# Mutations in a minibinder against PqqD

The target was the pyrroloquinoline quinone biosynthesis peptide chaperone PqqD from Myxococcia.

Target sequence: MGCATVRPRHDRALLEGRSVSDDARRPVLARRARLRWDAARSRHVVVVPEGVLALTEEGAEITALLDGQRSLRAVIDAVAGAHPEAPRELVEADVREFVQRLVERGYVTLEAP

Starting binder sequence: MRFDLYFIEIPDPDLSAEEWREIERLARRALREAGRSSPAFEMEDERGRPFRVYNSSGLIYEA

Backbone model:
């Protein structure tokens, strides 16, 4: 019966995996990492079990936003908006690298949206 | 103008302010020389104490 409507089998091509954007995840300082003001040295630091992280002023600015209340995209947008004198795409790349280094060291975790 | 995002992991938190400044000076020199080609360095201060520098900045504009 070649003229009858042939119902195709339900075939699914294997869907190409799509990487979930890390931008939607919410970066947060790990419980054992604490952002502190070090009065003796007039700088912000992160106190960790391995010692202390000396931050730049820009690093402290970003770290203060890592409270689990906003996505990585929101962190990037806030920092880029605060620094209009710098090229936005370079600020974005640098913020991603900074957060990535902290994640790799275990000082920041990325929480689900 | 500068947008600097390196950070320095210092295992001994009891260093003096002068010792911290020296570590930062050494770190900034190494970052300038390396550019973006190395994401992390292990270094020693003048007394041989180790510290690590994590390079995150691609925006280094000289004044």
């Amino acid at each position: 019966m070649g003229c009858a409507t042939v119902r195709p089998r339900h075939d699914r091509a294997l869907l190409e995996g799509r990487s979930v954007s890390d931008d939607a995840r919410r970066p947060v300082l790990a419980r054992r990492a604490r952002l502190r003001w070090d009065a003796a040295r007039s700088r912000h630091v992160v106190v960790v079990p391995e010692g202390v992280l000396a931050l730049t002023e820009e690093g402290a600015e970003i770290t203060a936003l890592l409270d689990g209340q906003r996505s990585l995209r929101a962190v990037i947008d806030a920092v880029a908006g605060a620094h209009p004198e710098a090229p936005r795409e370079l600020v974005e790349a640098d913020v991603r690298e900074f957060v990535q280094r902290l994640v790799e060291r275990g000082y920041v975790t990325l929480e689900a949206p | 103008m500068r947008f600097d995002l390196y950070f320095i992991e210092i295992p001994d938190p009891d260093l003096s302010a002068e010792e911290w400044r020296e570590i930062e000076r050494l770190a900034r020199r190494a970052l300038r020389e390396a550019g973006r080609s190395s994401p992390a360095f292990e270094m020693e201060d003048e007394r041989g104490r180790p510290f690590r520098v994590y390079n995150s900045s691609g925006l280094i504009y000289e004044a």

All structures were computed, and each change in binding reflects how a prediction rated the variant's interface, not a measurement.

## The binder's N-terminal loop and first strand

Design 1 introduced F3N/F7W/R36Y into the starting binder, the initial template. Phe3 had packed against target Glu58, Val79, His83, Val91 and Val95, Phe7 against target Leu53, Phe98, Arg101 and Leu102, and Arg36 had formed a salt bridge with target Asp94. The mutations were predicted to weaken binding. Trp7 kept the old partners and added target Leu55, but the binder shifted, and neither Asn3 nor Tyr36 made a steady contact. Losing both an aromatic anchor and a charge pair may have outweighed any benefit of the larger ring.

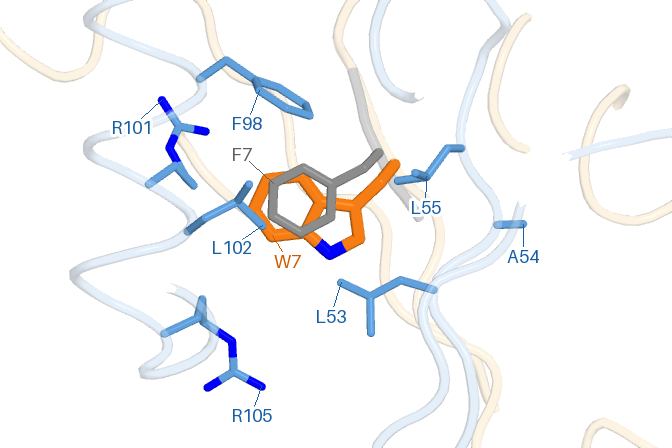
F7W, with the old side chain in gray, the new one in orange and target residues, including Leu53, Leu55 and Phe98, in blue. Only one of the repeated predictions is pictured each time, with dashes for its possible hydrogen bonds; some don't hold up in repeat predictions, and the text doesn't count them.

Design 2 carried D4E/F7L/I10R. Besides the Phe7 packing, this involved the backbone hydrogen bonds of Asp4 to target Thr56 and of Ile10 to target Val52. Predicted binding weakened greatly. Both bonds survived, but Leu7 only grazed its surroundings and Arg10 lay near the like charge of target Arg105. An underfilled hydrophobic site and charge repulsion were both plausible causes.

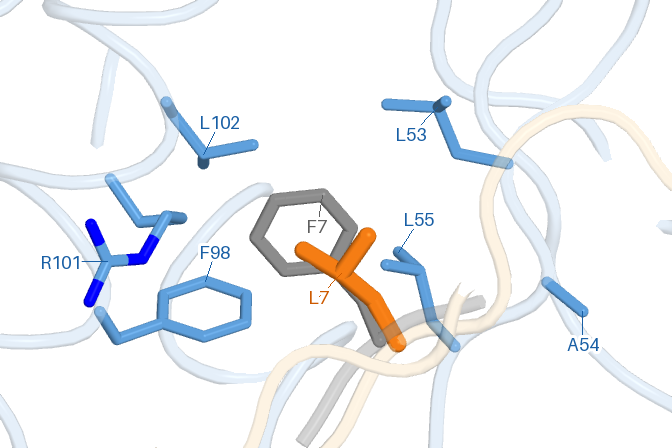
F7L beside target Leu53, Leu55, Phe98 and Leu102.

## The binder's helix and outer loops

In design 3, W20Y/Y61F replaced a helical tryptophan resting on target Arg41, Arg43, Val45, Val52 and Ala54, and a tyrosine that brushed target Pro87 and Leu90. Binding was predicted to stay about the same, and the template was retained. Tyr20 reached only target Arg41 and Ala54, and Phe61 had no steady partner. The broad footprint of Trp20 therefore seemed dispensable.

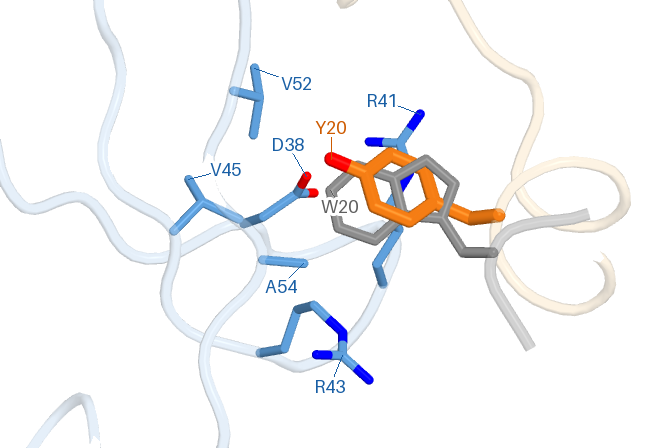
W20Y with target Arg41, Arg43, Val52 and Ala54.

Design 4 combined I10V/N55Y/S56R. Ile10 had paired with the backbone of target Val52, Asn55 had lain at the edge of target Arg101, and Ser56 had packed against target Glu97 and Phe98. The combination was predicted to weaken binding sharply. Val10 preserved the strand pairing, Tyr55 found no steady contact, and Arg56 gained a salt bridge to target Glu97 but left Phe98. That loop may need a small residue to sit close, although the contacts did not fully explain so large a drop.

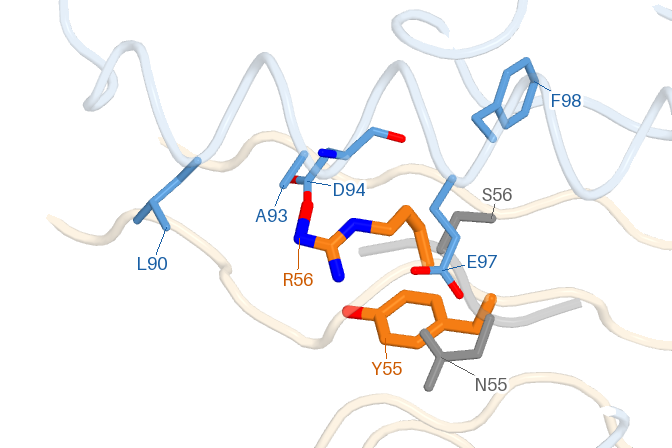
S56R and N55Y near target Asp94, Glu97 and Phe98, with the old binder laid onto the new pose.

## The strand pairing and the neighboring helical surface

Design 5 made E9W/S56V. Glu9 had formed a salt bridge with target Arg105 and a hydrogen bond with Tyr107, while touching Leu53 and lying near the acidic Glu50; Ser56 had rested on target Glu97 and Phe98. Weaker binding was predicted. Val56 kept its partners, whereas Trp9 packed against target Glu50 and Leu53 without either polar bond. The carboxylate's interactions probably mattered more than relief from the nearby negative charge.

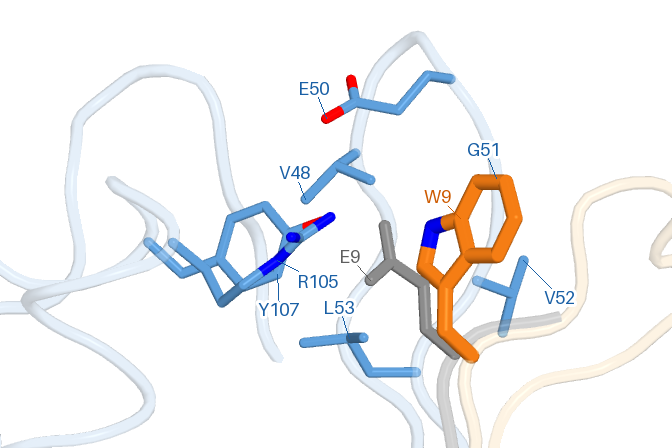
E9W among target Glu50, Leu53, Arg105 and Tyr107.

F3S/P13R/N55A, in design 6, removed the Phe3 ring from the patch around target Val79, His83 and Val91, along with a proline touching target Val52 and an asparagine skimming target Arg101. This was predicted to weaken binding. Ser3 and Ala55 made only glancing contacts, and Arg13 lay against target Gly51 and Val52. New hydrogen bonds from binder Ser56 and Ser57 to target Asp94 and Glu97 apparently did not make up for the uncovered patch.

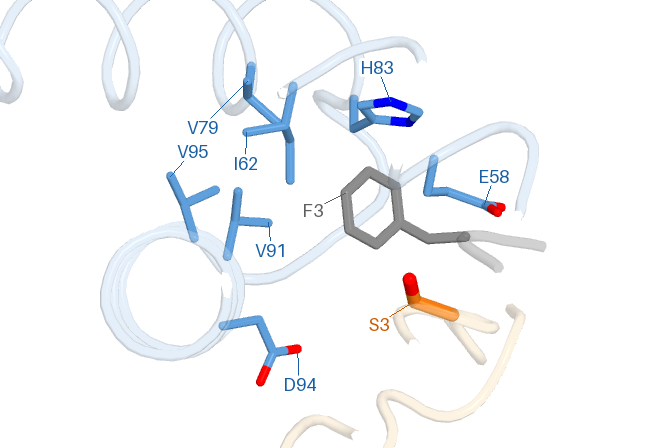
F3S with target Glu58, Val79, His83 and Val91.

Design 7 carried L5E/E9D. Leu5 had nestled among target Glu58, Ile62, Asp94, Val95 and Phe98, and Glu9 had bonded to target Arg105 and Tyr107. The pair was predicted to weaken binding severely, and the binder could not be placed reliably. Glu5 would presumably bring a charge into a hydrophobic site already flanked by acids, while Asp9 might be too short to reach its partners.

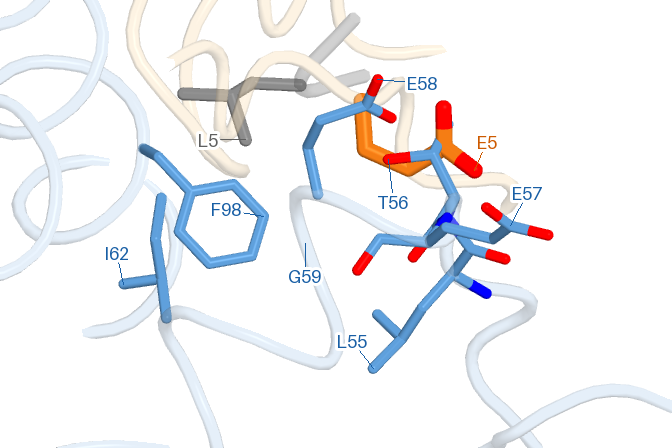
L5E near target Glu58, Ile62 and Phe98, with the variant laid onto the earlier design's pose.

In design 8, D4N/W20D altered the aspartate bonded through its backbone to target Thr56 and the tryptophan spanning target Arg41, Arg43 and nearby strand residues. Predicted binding was essentially unchanged, so the template stood. Asn4 kept the backbone bond, and Asp20 formed salt bridges with both arginines. Charge pairing may have replaced the lost packing, or position 20 may simply have contributed little.

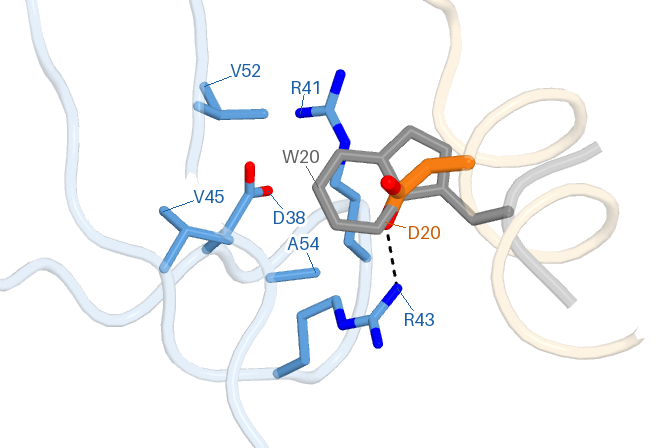
W20D beside target Arg41 and Arg43.

Design 9 introduced I8Y/E9Y/S56T at the backbone pairing with target Ala54, the polar bonds to target Arg105 and Tyr107, and the loop contact with target Glu97 and Phe98, respectively. Binding was predicted to weaken greatly. Tyr8 kept the pairing and added packing, Tyr9 hydrogen-bonded to the backbone of target Glu50, and Thr56 touched only target Phe98. As with Trp9, an aromatic ring seemed a poor substitute for the salt bridge, though the other mutations may have added to the loss.

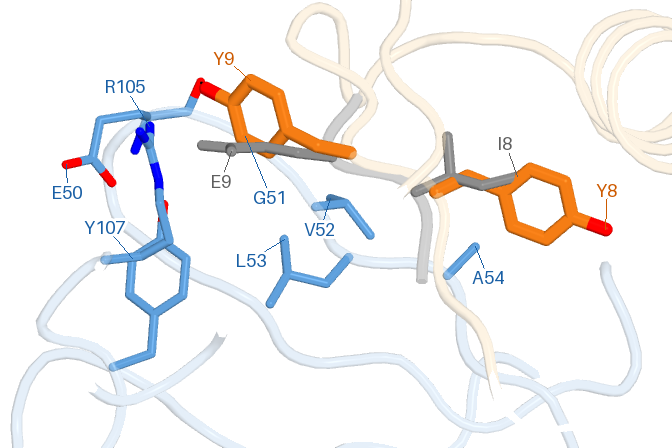
E9Y and I8Y along target Glu50, Leu53, Ala54 and Arg105.

## Loop contacts with the target's helices

Design 10 made F3Y/L5Y/P39K. Phe3 and Leu5 had occupied adjacent sites around target Val91 and Ile62, and Pro39 had grazed target Arg101. These mutations were predicted to weaken binding. The binder shifted: Tyr5 kept most of the leucine's partners and Lys39 met target Arg101, but Tyr3 had no steady contact. The adjoining sites may have been too tight for the extra bulk and hydroxyl groups.

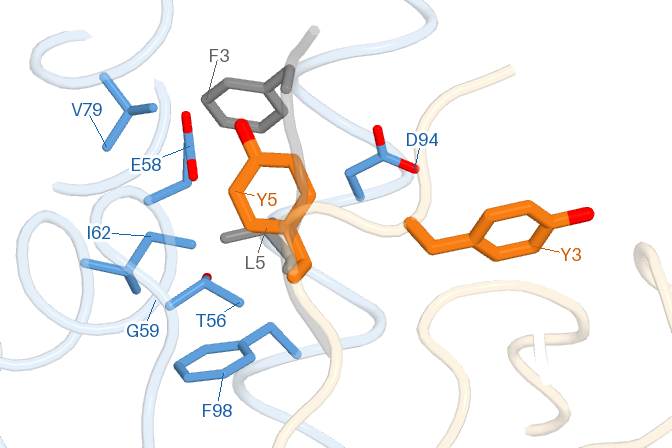
L5Y and F3Y with target Glu58, Ile62, Val79 and Phe98.

M1N/A17F, in design 11, changed the terminal methionine lying on target Glu85 and Ala86 and a helical alanine with no steady partner. No appreciable change in binding was predicted, and neither mutation was kept. Asn1 still touched target Glu85, and Phe17 reached target Arg41. Both positions appeared peripheral.

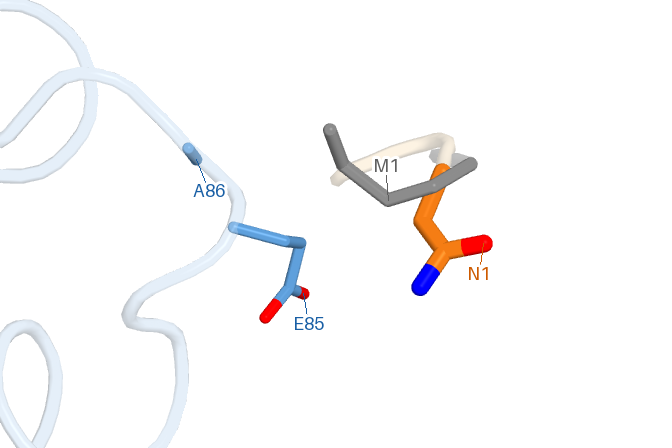
M1N beside target Glu85 and Ala86.

Design 12 combined E9D/P39A/S57D. Glu9 had engaged target Arg105 and Tyr107, while Pro39 and Ser57 had only brushed target Arg101 and Asp94, respectively. Predicted binding weakened drastically, with no dependable docked structure. The recurrence of this result with Asp9 suggested that reach mattered as well as charge, but Asp57 could also have been repelled by target Asp94.

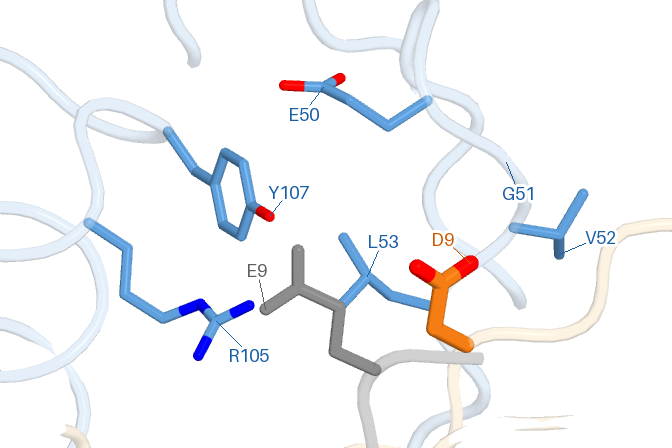
E9D with target Leu53, Arg105 and Tyr107.

In design 13, F3H/F7T/G58Y replaced the phenylalanines lying against target Val91 and Phe98, and a glycine whose backbone bonded to target Asp94. The set was predicted to weaken binding substantially. Tyr58 kept that bond and added contacts with target Ala93 and Glu97. However, His3 made no steady contact and Thr7 no longer reached target Arg101 or Leu102, so gains at the rim probably could not offset the loss of both phenyl rings.

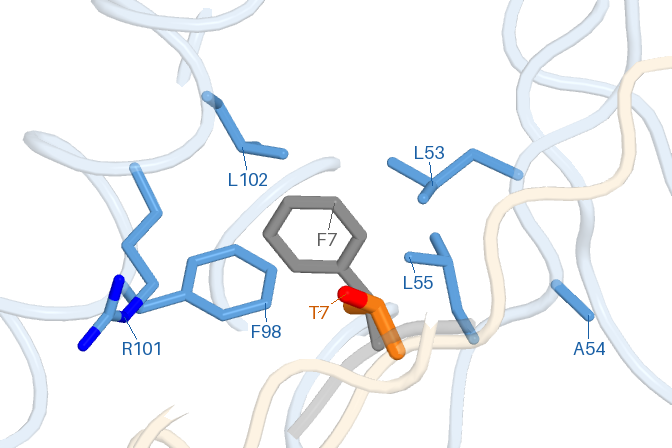
F7T among target Leu53, Leu55, Phe98 and Leu102.

## The first strand and its flanking residues

Design 14 carried F3Y/Y6N/P11G. Phe3 had covered the patch around target Val79 and Val91, Tyr6 had rested on target Thr56, and Pro11 had skimmed target Glu50 and Gly51. Much weaker binding was predicted, and the binder's position was uncertain. Tyr3 may again have fitted poorly, while asparagine and glycine, both poor strand formers, could have loosened the segment that paired with the target.

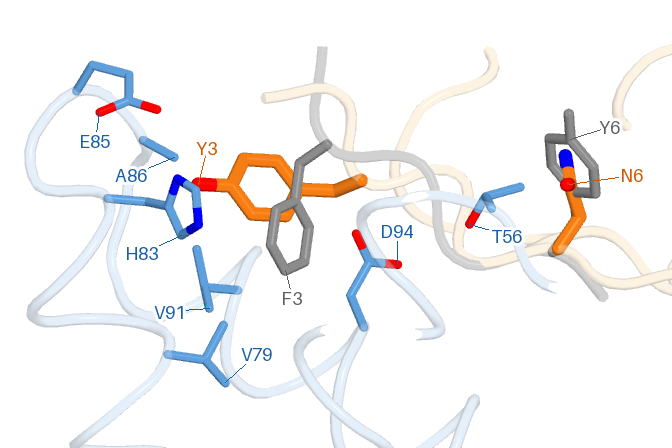
F3Y and Y6N near target Thr56, Val79, His83 and Val91.

Design 15 made L5A/F7Y, at residues that both packed against target Phe98, with Leu5 also meeting target Ile62 and Phe7 meeting target Leu53 and Leu102. It was predicted to weaken binding severely, leaving no trustworthy arrangement of the complex. Alanine would likely leave a cavity, and tyrosine would bring a hydroxyl into largely nonpolar surroundings.

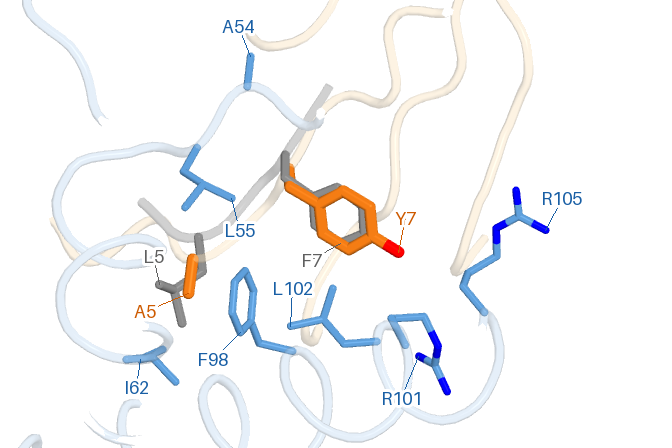
F7Y and L5A with target Leu55, Ile62, Phe98 and Leu102.

R2L/E9K/I10M, in design 16, changed an arginine at the edge of target Glu58, the glutamate paired with target Arg105, and the isoleucine bonded to the backbone of target Val52. Predicted binding weakened greatly, and again no reliable complex emerged. Lys9 would turn attraction to target Arg105 into repulsion, a likely contributor that could not be separated from the other mutations.

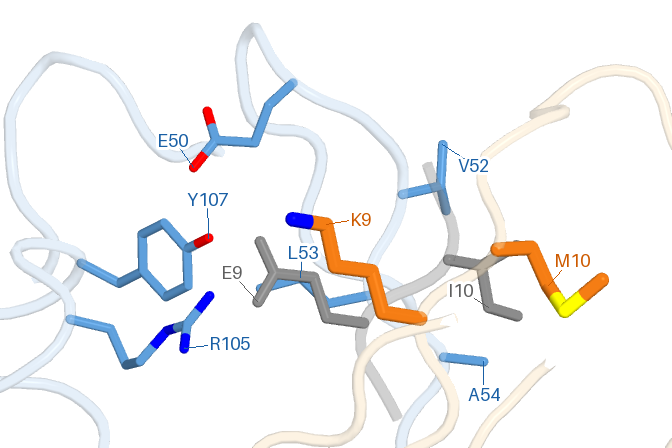
E9K and I10M beside target Glu50, Val52, Arg105 and Tyr107.

## Charged margins and the aromatic center

Design 17 introduced D4R/Y54H. Asp4 had touched target Thr56 and bonded to it through the backbone; Tyr54 had packed against target Arg101 and Arg105 and hydrogen-bonded to the latter. The pair was predicted to strengthen binding and became the new template. Arg4 kept the backbone bond, and His54 still lay against target Arg105, without the hydrogen bond. The contacts did not explain the gain. A positive charge might suit the vicinity of target Glu58, but no salt bridge appeared and neither mutation was tested alone.

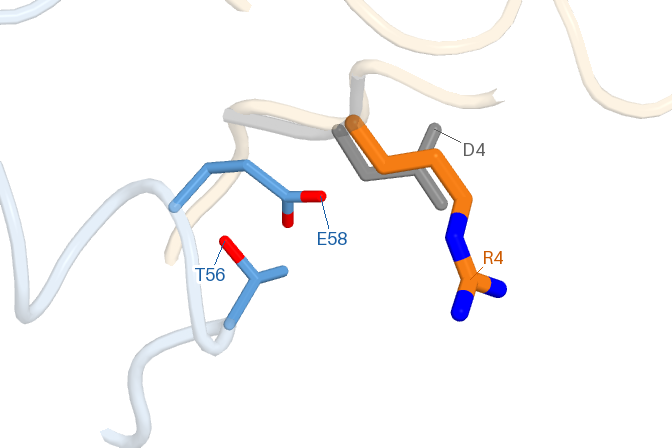
D4R beside target Thr56 and Glu58.

Design 18 added R2P/W20L/A40V to this template. Arg2 had grazed target Glu58, Trp20 had spread over target Arg41, Arg43, Val45, Val52 and Ala54, and Ala40 had lacked a steady partner. Binding was predicted to strengthen further, and all three mutations were carried forward. Pro2 remained marginal, Leu20 touched only the arginines, and Val40 brushed target Pro8 and Arg101. Binder Ser56 also gained a hydrogen bond to the backbone of target Phe98. A stiffer terminus or a better seated loop may have helped, though no mutation could be credited individually.

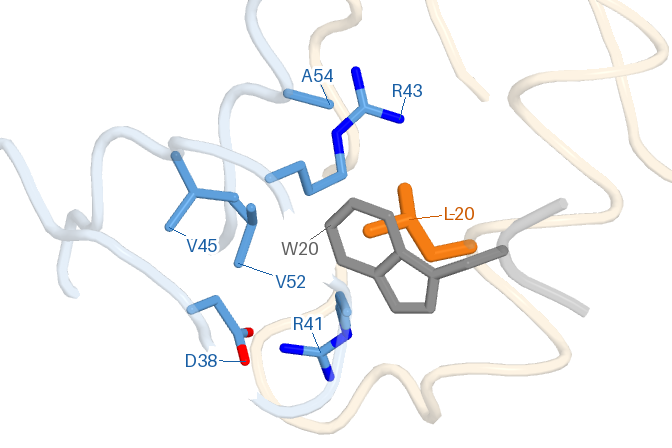
W20L with target Arg41, Arg43, Val45 and Val52.

Design 19 applied F7W/S56A to the updated template. Phe7 had packed against target Leu53, Phe98, Arg101 and Leu102, and Ser56 against target Glu97 and Phe98, with its hydrogen bond to the latter. The changes were predicted to weaken binding. Both new residues kept their packing partners, but Ala56 lacked the hydrogen bond, the binder shifted, and Glu9 lost contact with target Tyr107. Since design 1 had also shifted, tryptophan may have been too large for this site.

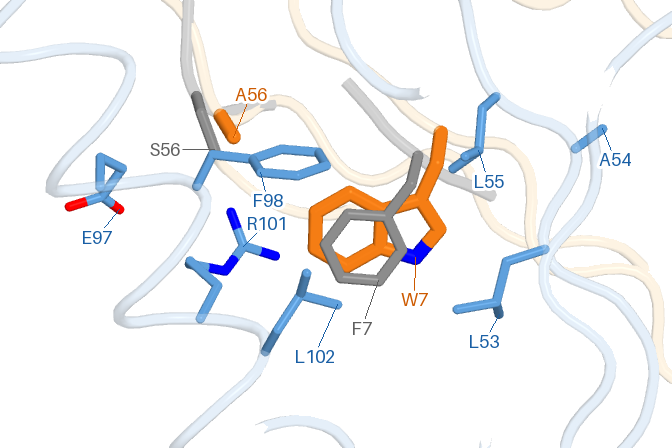
F7W and S56A among target Leu53, Glu97, Phe98 and Leu102.

## The resulting interface

Design 18 was the best overall. It carried R2P/D4R/W20L/A40V/Y54H, had a confidently modelled interface, and was predicted to bind more strongly than the starting binder.

Final binder sequence: MPFRLYFIEIPDPDLSAEELREIERLARRALREAGRSSPVFEMEDERGRPFRVHNSSGLIYEA

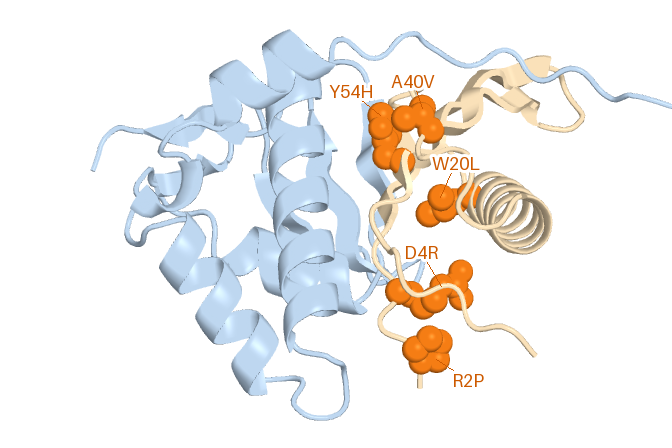
The whole final complex, with the target in pale blue, the binder in pale orange and side chains differing from the start as orange spheres.

Because mutations always came in groups, preferences at single positions remained inferences. The predictions favored a binder strand pairing through the backbones of Ile8 and Ile10 with target Ala54 and Val52, supported by three hydrophobic side chains: Phe3 against target Val79, His83 and Val91, Leu5 against target Ile62 and Phe98, and Phe7 against target Leu53, Phe98 and Leu102. They also favored a full-length glutamate at binder position 9, reaching target Arg105 and Tyr107, and a small hydroxyl-bearing serine at position 56, beside target Glu97 and Phe98. Every design that replaced residue 3, 5, 7, 9, 10 or 56 was predicted to bind more weakly.

The margins allowed more freedom. Binder position 20 accepted aromatic, acidic and aliphatic side chains, and the predicted gains came with Arg4 and His54 together, then with Pro2, Leu20 and Val40 together. The predictions argued against shrinking, enlarging or adding polarity to the hydrophobic anchors, against shortening Glu9 or removing or reversing its charge, and against trading these central interactions for extra contacts at the rim.